# Shaping a nanobody against Excise

Our starting design is a nanobody of 117 residues that sits against its target, Excise, using all three CDR loops and part of its framework. Every structure here is computed, and every verdict on binding comes from a prediction about the interface, not from a measurement.

The target sequence, which may be one domain of the protein: MHQNGVVDELITSTCAGQILKKSGRTVVRHAEAGRIPIAARLPGPNGAYLFSRHVIEELARTLAVAS

The starting nanobody: QWQLVESGGGLVQAGGSLRLSCTASGFTISDYNMGWYRQTAGNEREWVAFILISGTTAYADSVKGRFTISRDNAKNTVYLQMNSLKPEDTAVYYCAAIDPDLEYQSWGQGTPVTVSS

Here is the predicted structure of the unmutated complex.
């Protein structure tokens, strides 16, 4: 069964930061600490981290509930 | 006093199954985002699975369809059911409790999993 409507978009740390209301630099710091999951890493020795938009949006809901 | 203790790791043949457990003490797991990570020597920890406070689950692409995260709040325990194991799943598996504001995390000691071909 094809799940076209649930295709997960990969986003940059800057875009994830906009969703989480954090800087992109803070997102990377949280990701490296294991608080935000990294979905993929671009090829190369300094490849950028990519994040699942769906996962980031679910994390943002968690921030709202915790308050 | 916060503590996470993983168990259930071991040696298994490719195609086999294991269930990892992570029992928390000193805090209530339903108040935290809970996750599993794994790490091989010389590499950074890799995210495997999340179960959020809401109960929503998420998985790394490499484990989707094979691994299932769940929790039993009465036992204060998170599980990782690992099916159809592959040699590339060999790692030390760590349980994590993540503050909902993302400012803090706690890690377990890790439980080693070896999948032989």

Numbering runs sequentially along each chain and follows no antibody scheme. The binder's CDR1 and CDR2 lean on a target helix bearing E58, L59 and T62. CDR3 lies against target H30, A33 and the loop residues R35 and I36, while the framework meets target G34, P37 and R41.

## 1. N33→H

Tighter or looser binding after N33→H? Tighter, the prediction says, and the mutation is carried forward. In CDR1, asparagine rests against target T62. Histidine keeps that contact, adds a hydrogen bond to T62 and reaches target L59. A ring that can both pack and hydrogen-bond plausibly suits this pairing of leucine and threonine.

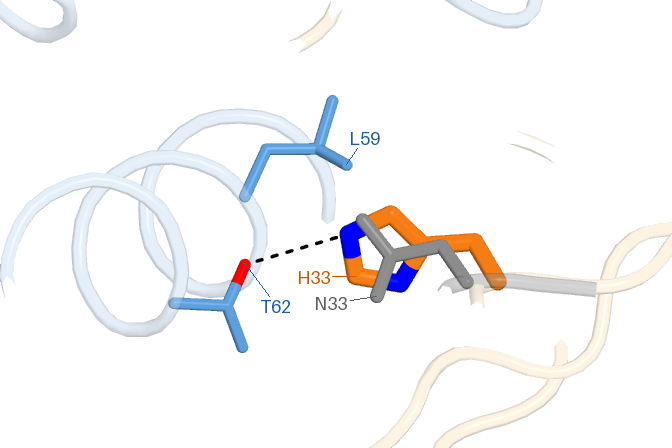
N33→H beside target L59 and T62, with the old side chain gray, the new one orange and target residues blue. In every panel, a dashed line is a polar contact in that particular model; some don't hold up in repeat predictions, and the text doesn't count them.

## 2. L102→I

Does the nanobody bind better with L102→I? No, it is predicted to bind about as well as the best design so far, so leucine stays. Both versions of this CDR3 residue make backbone hydrogen bonds to target H30 and R35 and touch H30 and I36. Isoleucine adds packing against target R35 and L63, without evident benefit.

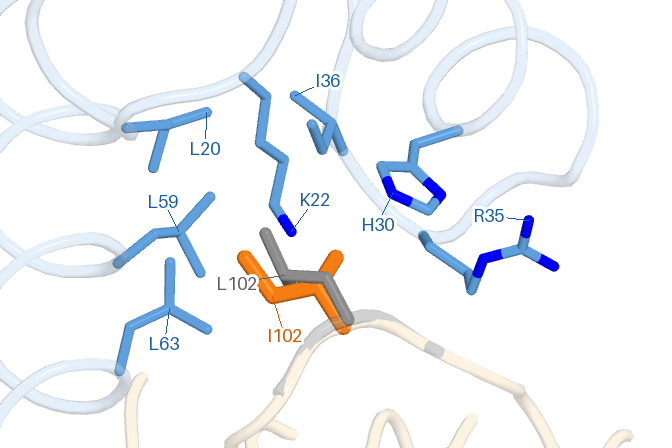
L102→I among target H30, R35, I36 and L63.

## 3. H33→V/I98→W

Will the target be held less tightly after H33→V/I98→W? Yes, far less tightly in the prediction, and the pair is dropped. Beforehand, binder H33 engages target L59 and T62, and I98 in CDR3 lies against target R35. The variant cannot be placed reliably, so its contacts are unknown, and this round cannot divide the blame.

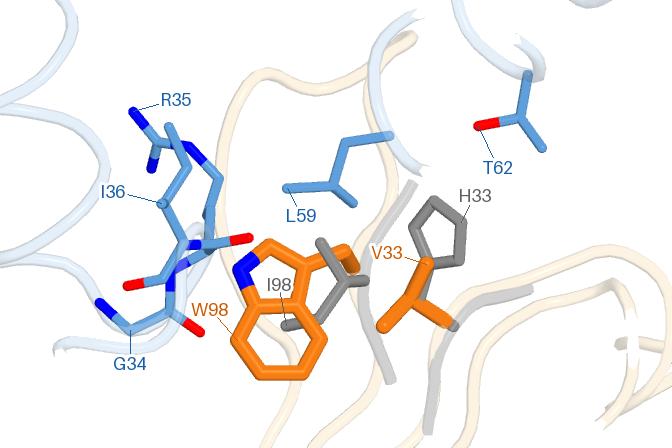
H33→V/I98→W laid onto the earlier pose, near target R35, L59 and T62.

## 4. L52→I/E103→R

Would L52→I/E103→R tighten or loosen the grip? Neither, by the computation, and neither mutation is kept. In CDR2, isoleucine touches target E58 and L59 just as leucine does. In CDR3, residue 103 only grazes target R35 with either charge, which may be why the reversal goes unnoticed.

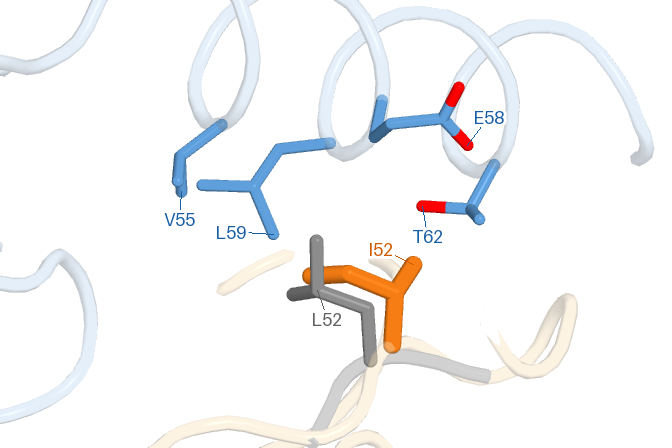
L52→I beside target V55, E58, L59 and T62.

## 5. P100→G

Does P100→G bring a gain in affinity? No, predicted affinity is essentially unchanged, and proline remains. This CDR3 proline skims target T62, L63 and A66, and glycine skims the first two. Binder Q105 also stops packing against target A33, at no apparent cost.

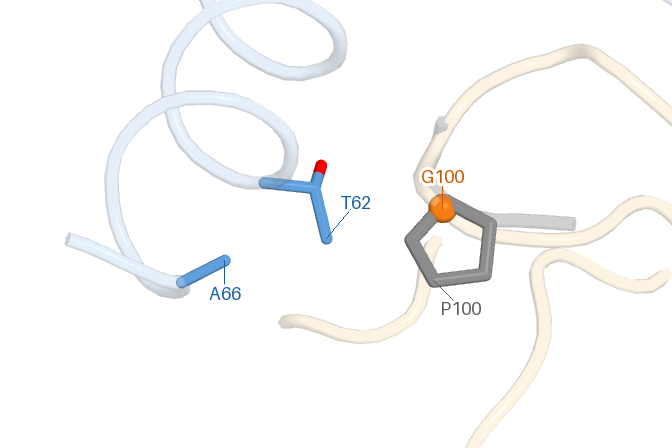
P100→G near target T62 and A66.

## 6. S54→R

Is binding tighter or looser after S54→R? Neither, really, as modelled, so serine stays. This CDR2 serine hydrogen-bonds to target E58. Arginine instead lies against target R61 and T62, bringing its positive charge close to that of R61. The new packing may offset the lost bond and the repulsion.

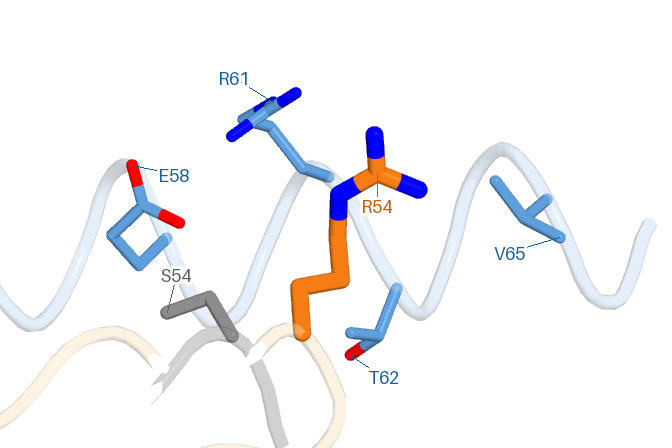
S54→R with target E58, R61, T62 and V65.

## 7. L52→A

Is the target bound better with L52→A? Yes, predicted binding improves, and A52 joins H33 in the best design so far. Alanine keeps leucine's contact with target E58 but gives up L59. Meanwhile binder F50 leaves target P37 for V55, E58 and L59, and binder Y37 stops packing against target G34. The smaller side chain seems to let a neighbouring aromatic ring settle onto the helix.

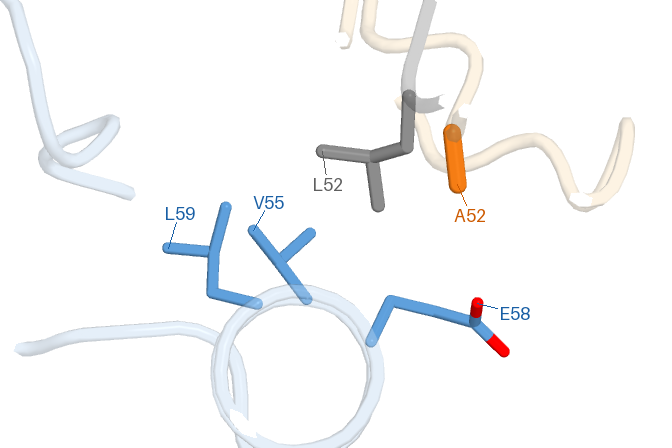
L52→A beside target V55, E58 and L59.

## 8. S54→M

Will the hold be weaker after S54→M? No, it is expected to be about equally tight, and serine is retained. Methionine loses the hydrogen bond to target E58 and finds no lasting partner. Two replacements have now removed that bond harmlessly, suggesting that it contributes little.

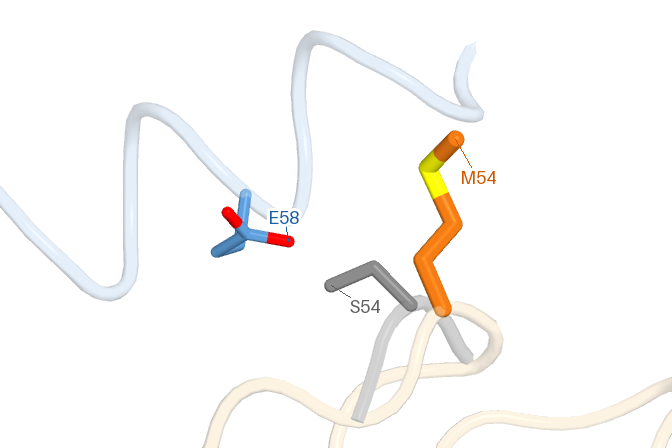
S54→M near target E58.

## 9. Q105→W

Would Q105→W tighten or loosen the grip? It loosens the predicted grip greatly and is discarded. In CDR3, glutamine hydrogen-bonds to target R35 and the backbone of A33. Tryptophan keeps the A33 bond and touches both residues, but loses the R35 bond. Binder F50 also slips from target E58 back toward P37. The large ring may fit this loop poorly.

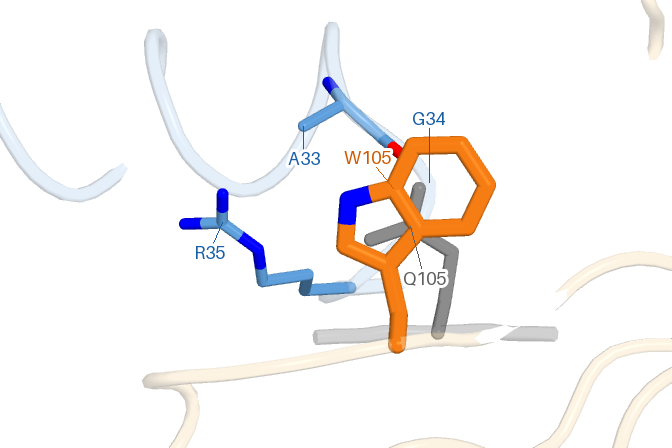
Q105→W against target A33, G34 and R35.

## 10. T57→I

Is T57→I an affinity-raising mutation? No, computed affinity holds level, and threonine stays. This CDR2 residue only brushes target H54, and isoleucine makes no steady contact. Binder F50 again trades target E58 for P37, so that shift alone is unlikely to explain the previous round.

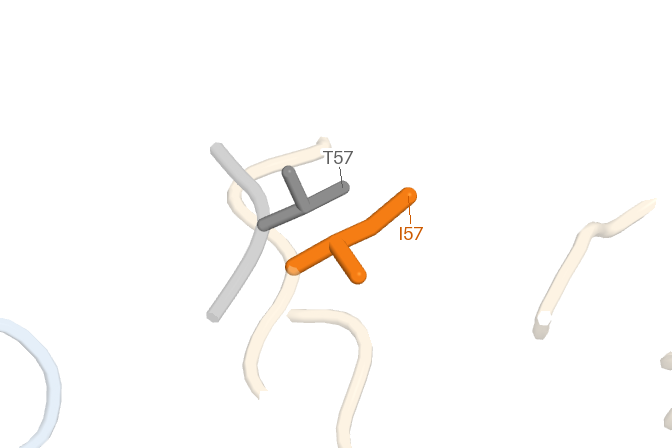
T57→I, with no target residue close enough to draw.

## 11. I98→E

Tighter or looser with I98→E? Much looser, according to the prediction, so isoleucine remains. We might expect glutamate to pair with target R35, yet it only lies against it, as isoleucine does, with no salt bridge. Binder L102 also loses its backbone hydrogen bond and packing with target H30. A charge here may unsettle the seating of CDR3.

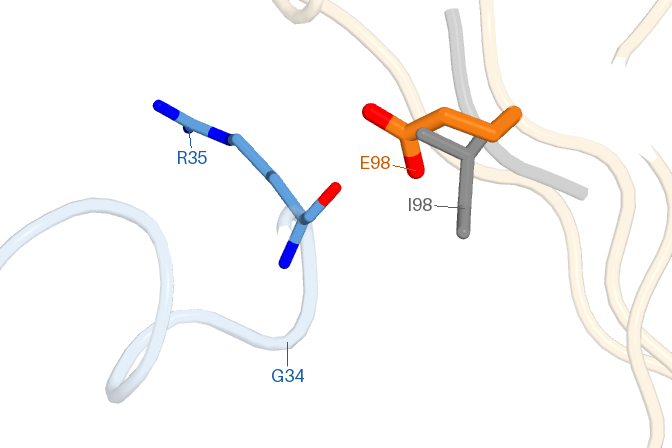
I98→E beside target G34 and R35.

## 12. E103→Y

Does the nanobody bind better with E103→Y? No, modelled binding is about the same, and the mutation is left behind. Tyrosine, like glutamate, hardly reaches target R35. The position appears too peripheral for an aromatic ring to help.

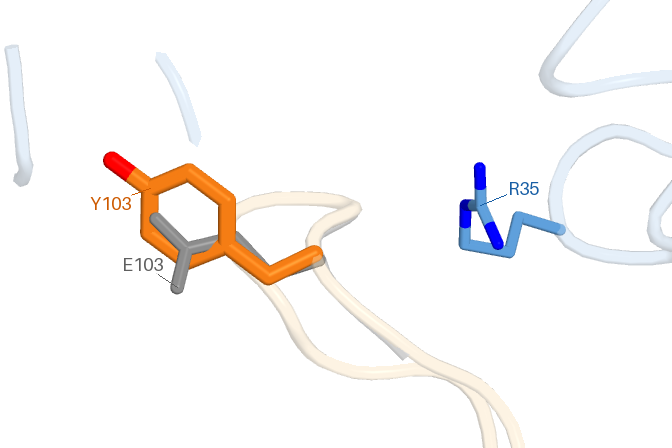
E103→Y near target R35.

## 13. A52→H/I98→E

Will the target be bound less tightly after A52→H/I98→E? Yes, predicted binding falls sharply, and both are rejected. Binder A52 and I98 touch target E58 and R35 respectively, but the variant has no dependable placement to compare. I98→E is already very damaging alone, so we cannot tell what histidine contributes.

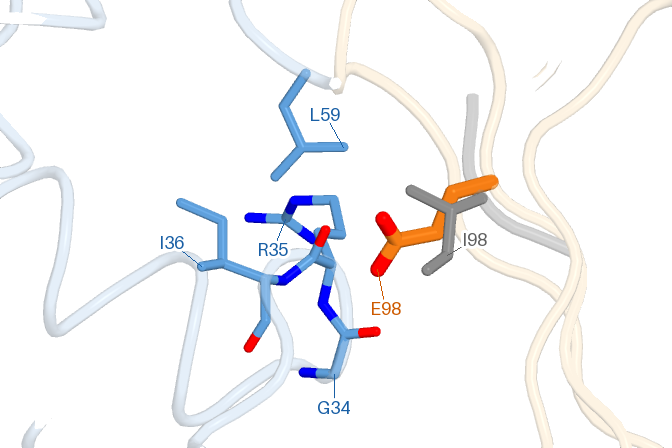
I98→E laid onto the earlier pose, with target G34, R35, I36 and L59.

## 14. H33→Y

Would H33→Y strengthen or weaken the hold? Weaken it severely, in the computation, so histidine stays. Tyrosine preserves the packing against target L59 and T62 and the hydrogen bond to T62, and even adds one to the backbone of target E58. These contacts do not explain the loss, though the longer side chain may be hard to accommodate.

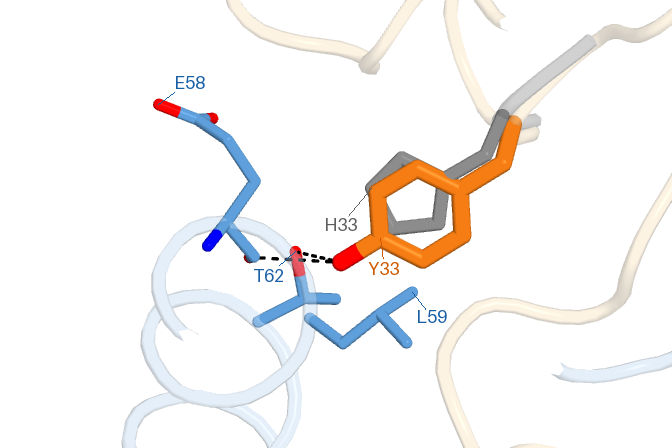
H33→Y against target E58, L59 and T62.

## 15. Y104→E

Does affinity rise with Y104→E? No, it is predicted to stay much the same, and the mutation is not adopted. Either residue at this CDR3 position merely grazes target R35. Elsewhere, binder E103 gains a salt bridge to target K22 and the packing of binder Y37 and F50 shifts, with no net benefit.

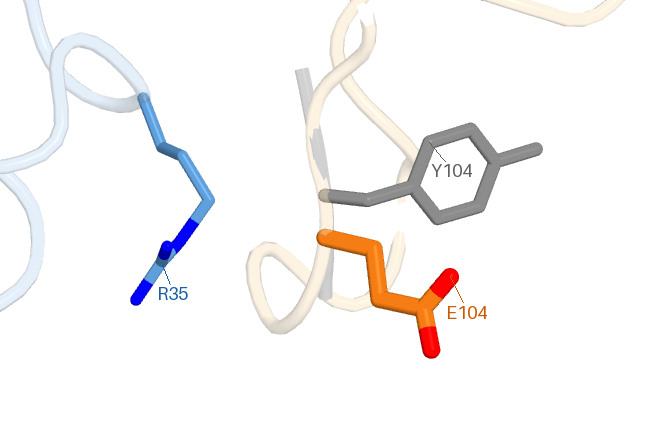
Y104→E near target R35.

## 16. A52→H/L102→S

Tighter or looser binding after A52→H/L102→S? Far looser, as predicted, and the pair is set aside. Beforehand, binder A52 touches target E58, and binder L102 nestles among target H30, I36 and L63. No trustworthy arrangement emerges for the variant. Serine would remove hydrophobic packing and histidine could crowd the helix, but neither is tested alone.

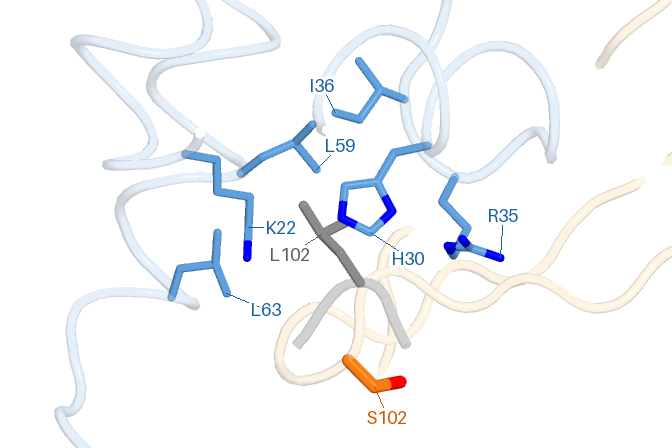
L102→S laid onto the earlier pose, among target H30, R35, I36 and L63.

## 17. I98→W

Is binding better with I98→W? No, it is predicted to be worse, and isoleucine is kept. Tryptophan still touches target R35, reaches P37 and hydrogen-bonds to the backbone of G34. However, binder L102 loses its backbone bond to target H30 while gaining contact with L59, and binder T56 stops packing against target H54. That H30 bond also disappears with I98→E, suggesting that isoleucine helps position the loop.

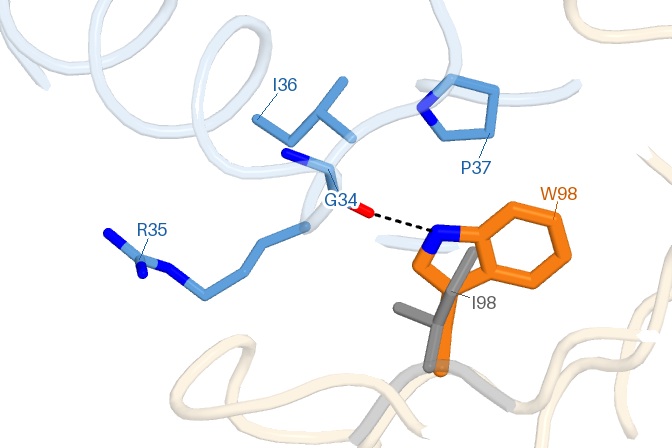
I98→W beside target G34, R35, I36 and P37.

## 18. F50→Y/E103→D

Will the grip slacken after F50→Y/E103→D? Yes, the modelled grip is far weaker, and neither is carried on. In CDR2, tyrosine retains phenylalanine's contacts with target V55 and L59 but exchanges E58 for P37, and binder T56 loses its hydrogen bond to target E58. Binder residue 103 still scarcely meets target R35. Its earlier tolerance makes the added hydroxyl at 50 the likelier cause, though no round isolates it.

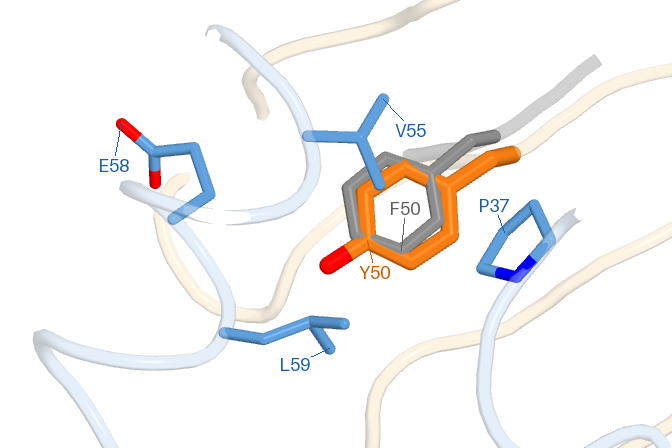
F50→Y among target P37, V55, E58 and L59.

## 19. Y104→H/Q105→I

Would Y104→H/Q105→I tighten or loosen the grip? Tighten it, the prediction says, and both are kept. Histidine, like tyrosine, only brushes target R35. Isoleucine gives up glutamine's hydrogen bonds to target A33 and R35, stays against R35 and adds G34, while binder L102 reaches target L59. Compact hydrophobic packing may suit this loop, and tryptophan's trouble at 105 now looks more like bulk than a lost bond. Still, the credit belongs to the pair.

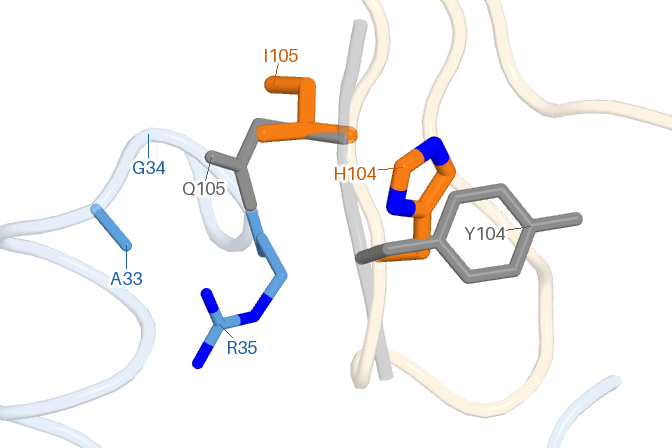
Y104→H/Q105→I beside target A33, G34 and R35.

## What does Excise want from a binder?

The best design overall carries N33→H/L52→A/Y104→H/Q105→I. It is predicted to bind far better than the start, with moderate confidence in the modelled interface.

Its sequence: QWQLVESGGGLVQAGGSLRLSCTASGFTISDYHMGWYRQTAGNEREWVAFIAISGTTAYADSVKGRFTISRDNAKNTVYLQMNSLKPEDTAVYYCAAIDPDLEHISWGQGTPVTVSS

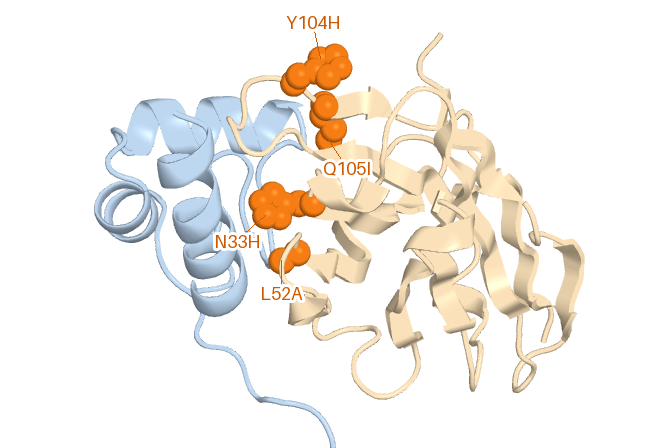
The whole final complex, with the target pale blue, the binder pale orange and side chains that differ from the start as orange spheres.

Along the target helix from H54 to L63, the predictions favor histidine at binder position 33, where it packs against target L59 and hydrogen-bonds to T62. They also favor a small alanine at binder 52 beside phenylalanine at 50, whose ring covers target V55, E58 and L59. In the final model, framework residues Y37 and W47 extend the interface over the target loop from G34 to A39, though neither is varied here.

Around target R35, the predictions favor medium-sized aliphatic side chains in CDR3: isoleucine at 98, leucine or isoleucine at 102 with its backbone bonded to target H30 and R35, and isoleucine at 105, tested only alongside H104. Binder positions 54, 57, 100, 103 and 104 each accept at least one replacement with little predicted effect.

The changes to avoid, by these predictions, are tyrosine at binder 33, tryptophan at 98 or 105, and glutamate at 98, despite the nearby target arginine. Valine at 33, tyrosine at 50, histidine at 52 and serine at 102 are suspect too, but appear only in pairs. Overall, the predictions favor side chains that fit compactly and leave their neighbours well seated over larger ones that simply touch more of the target.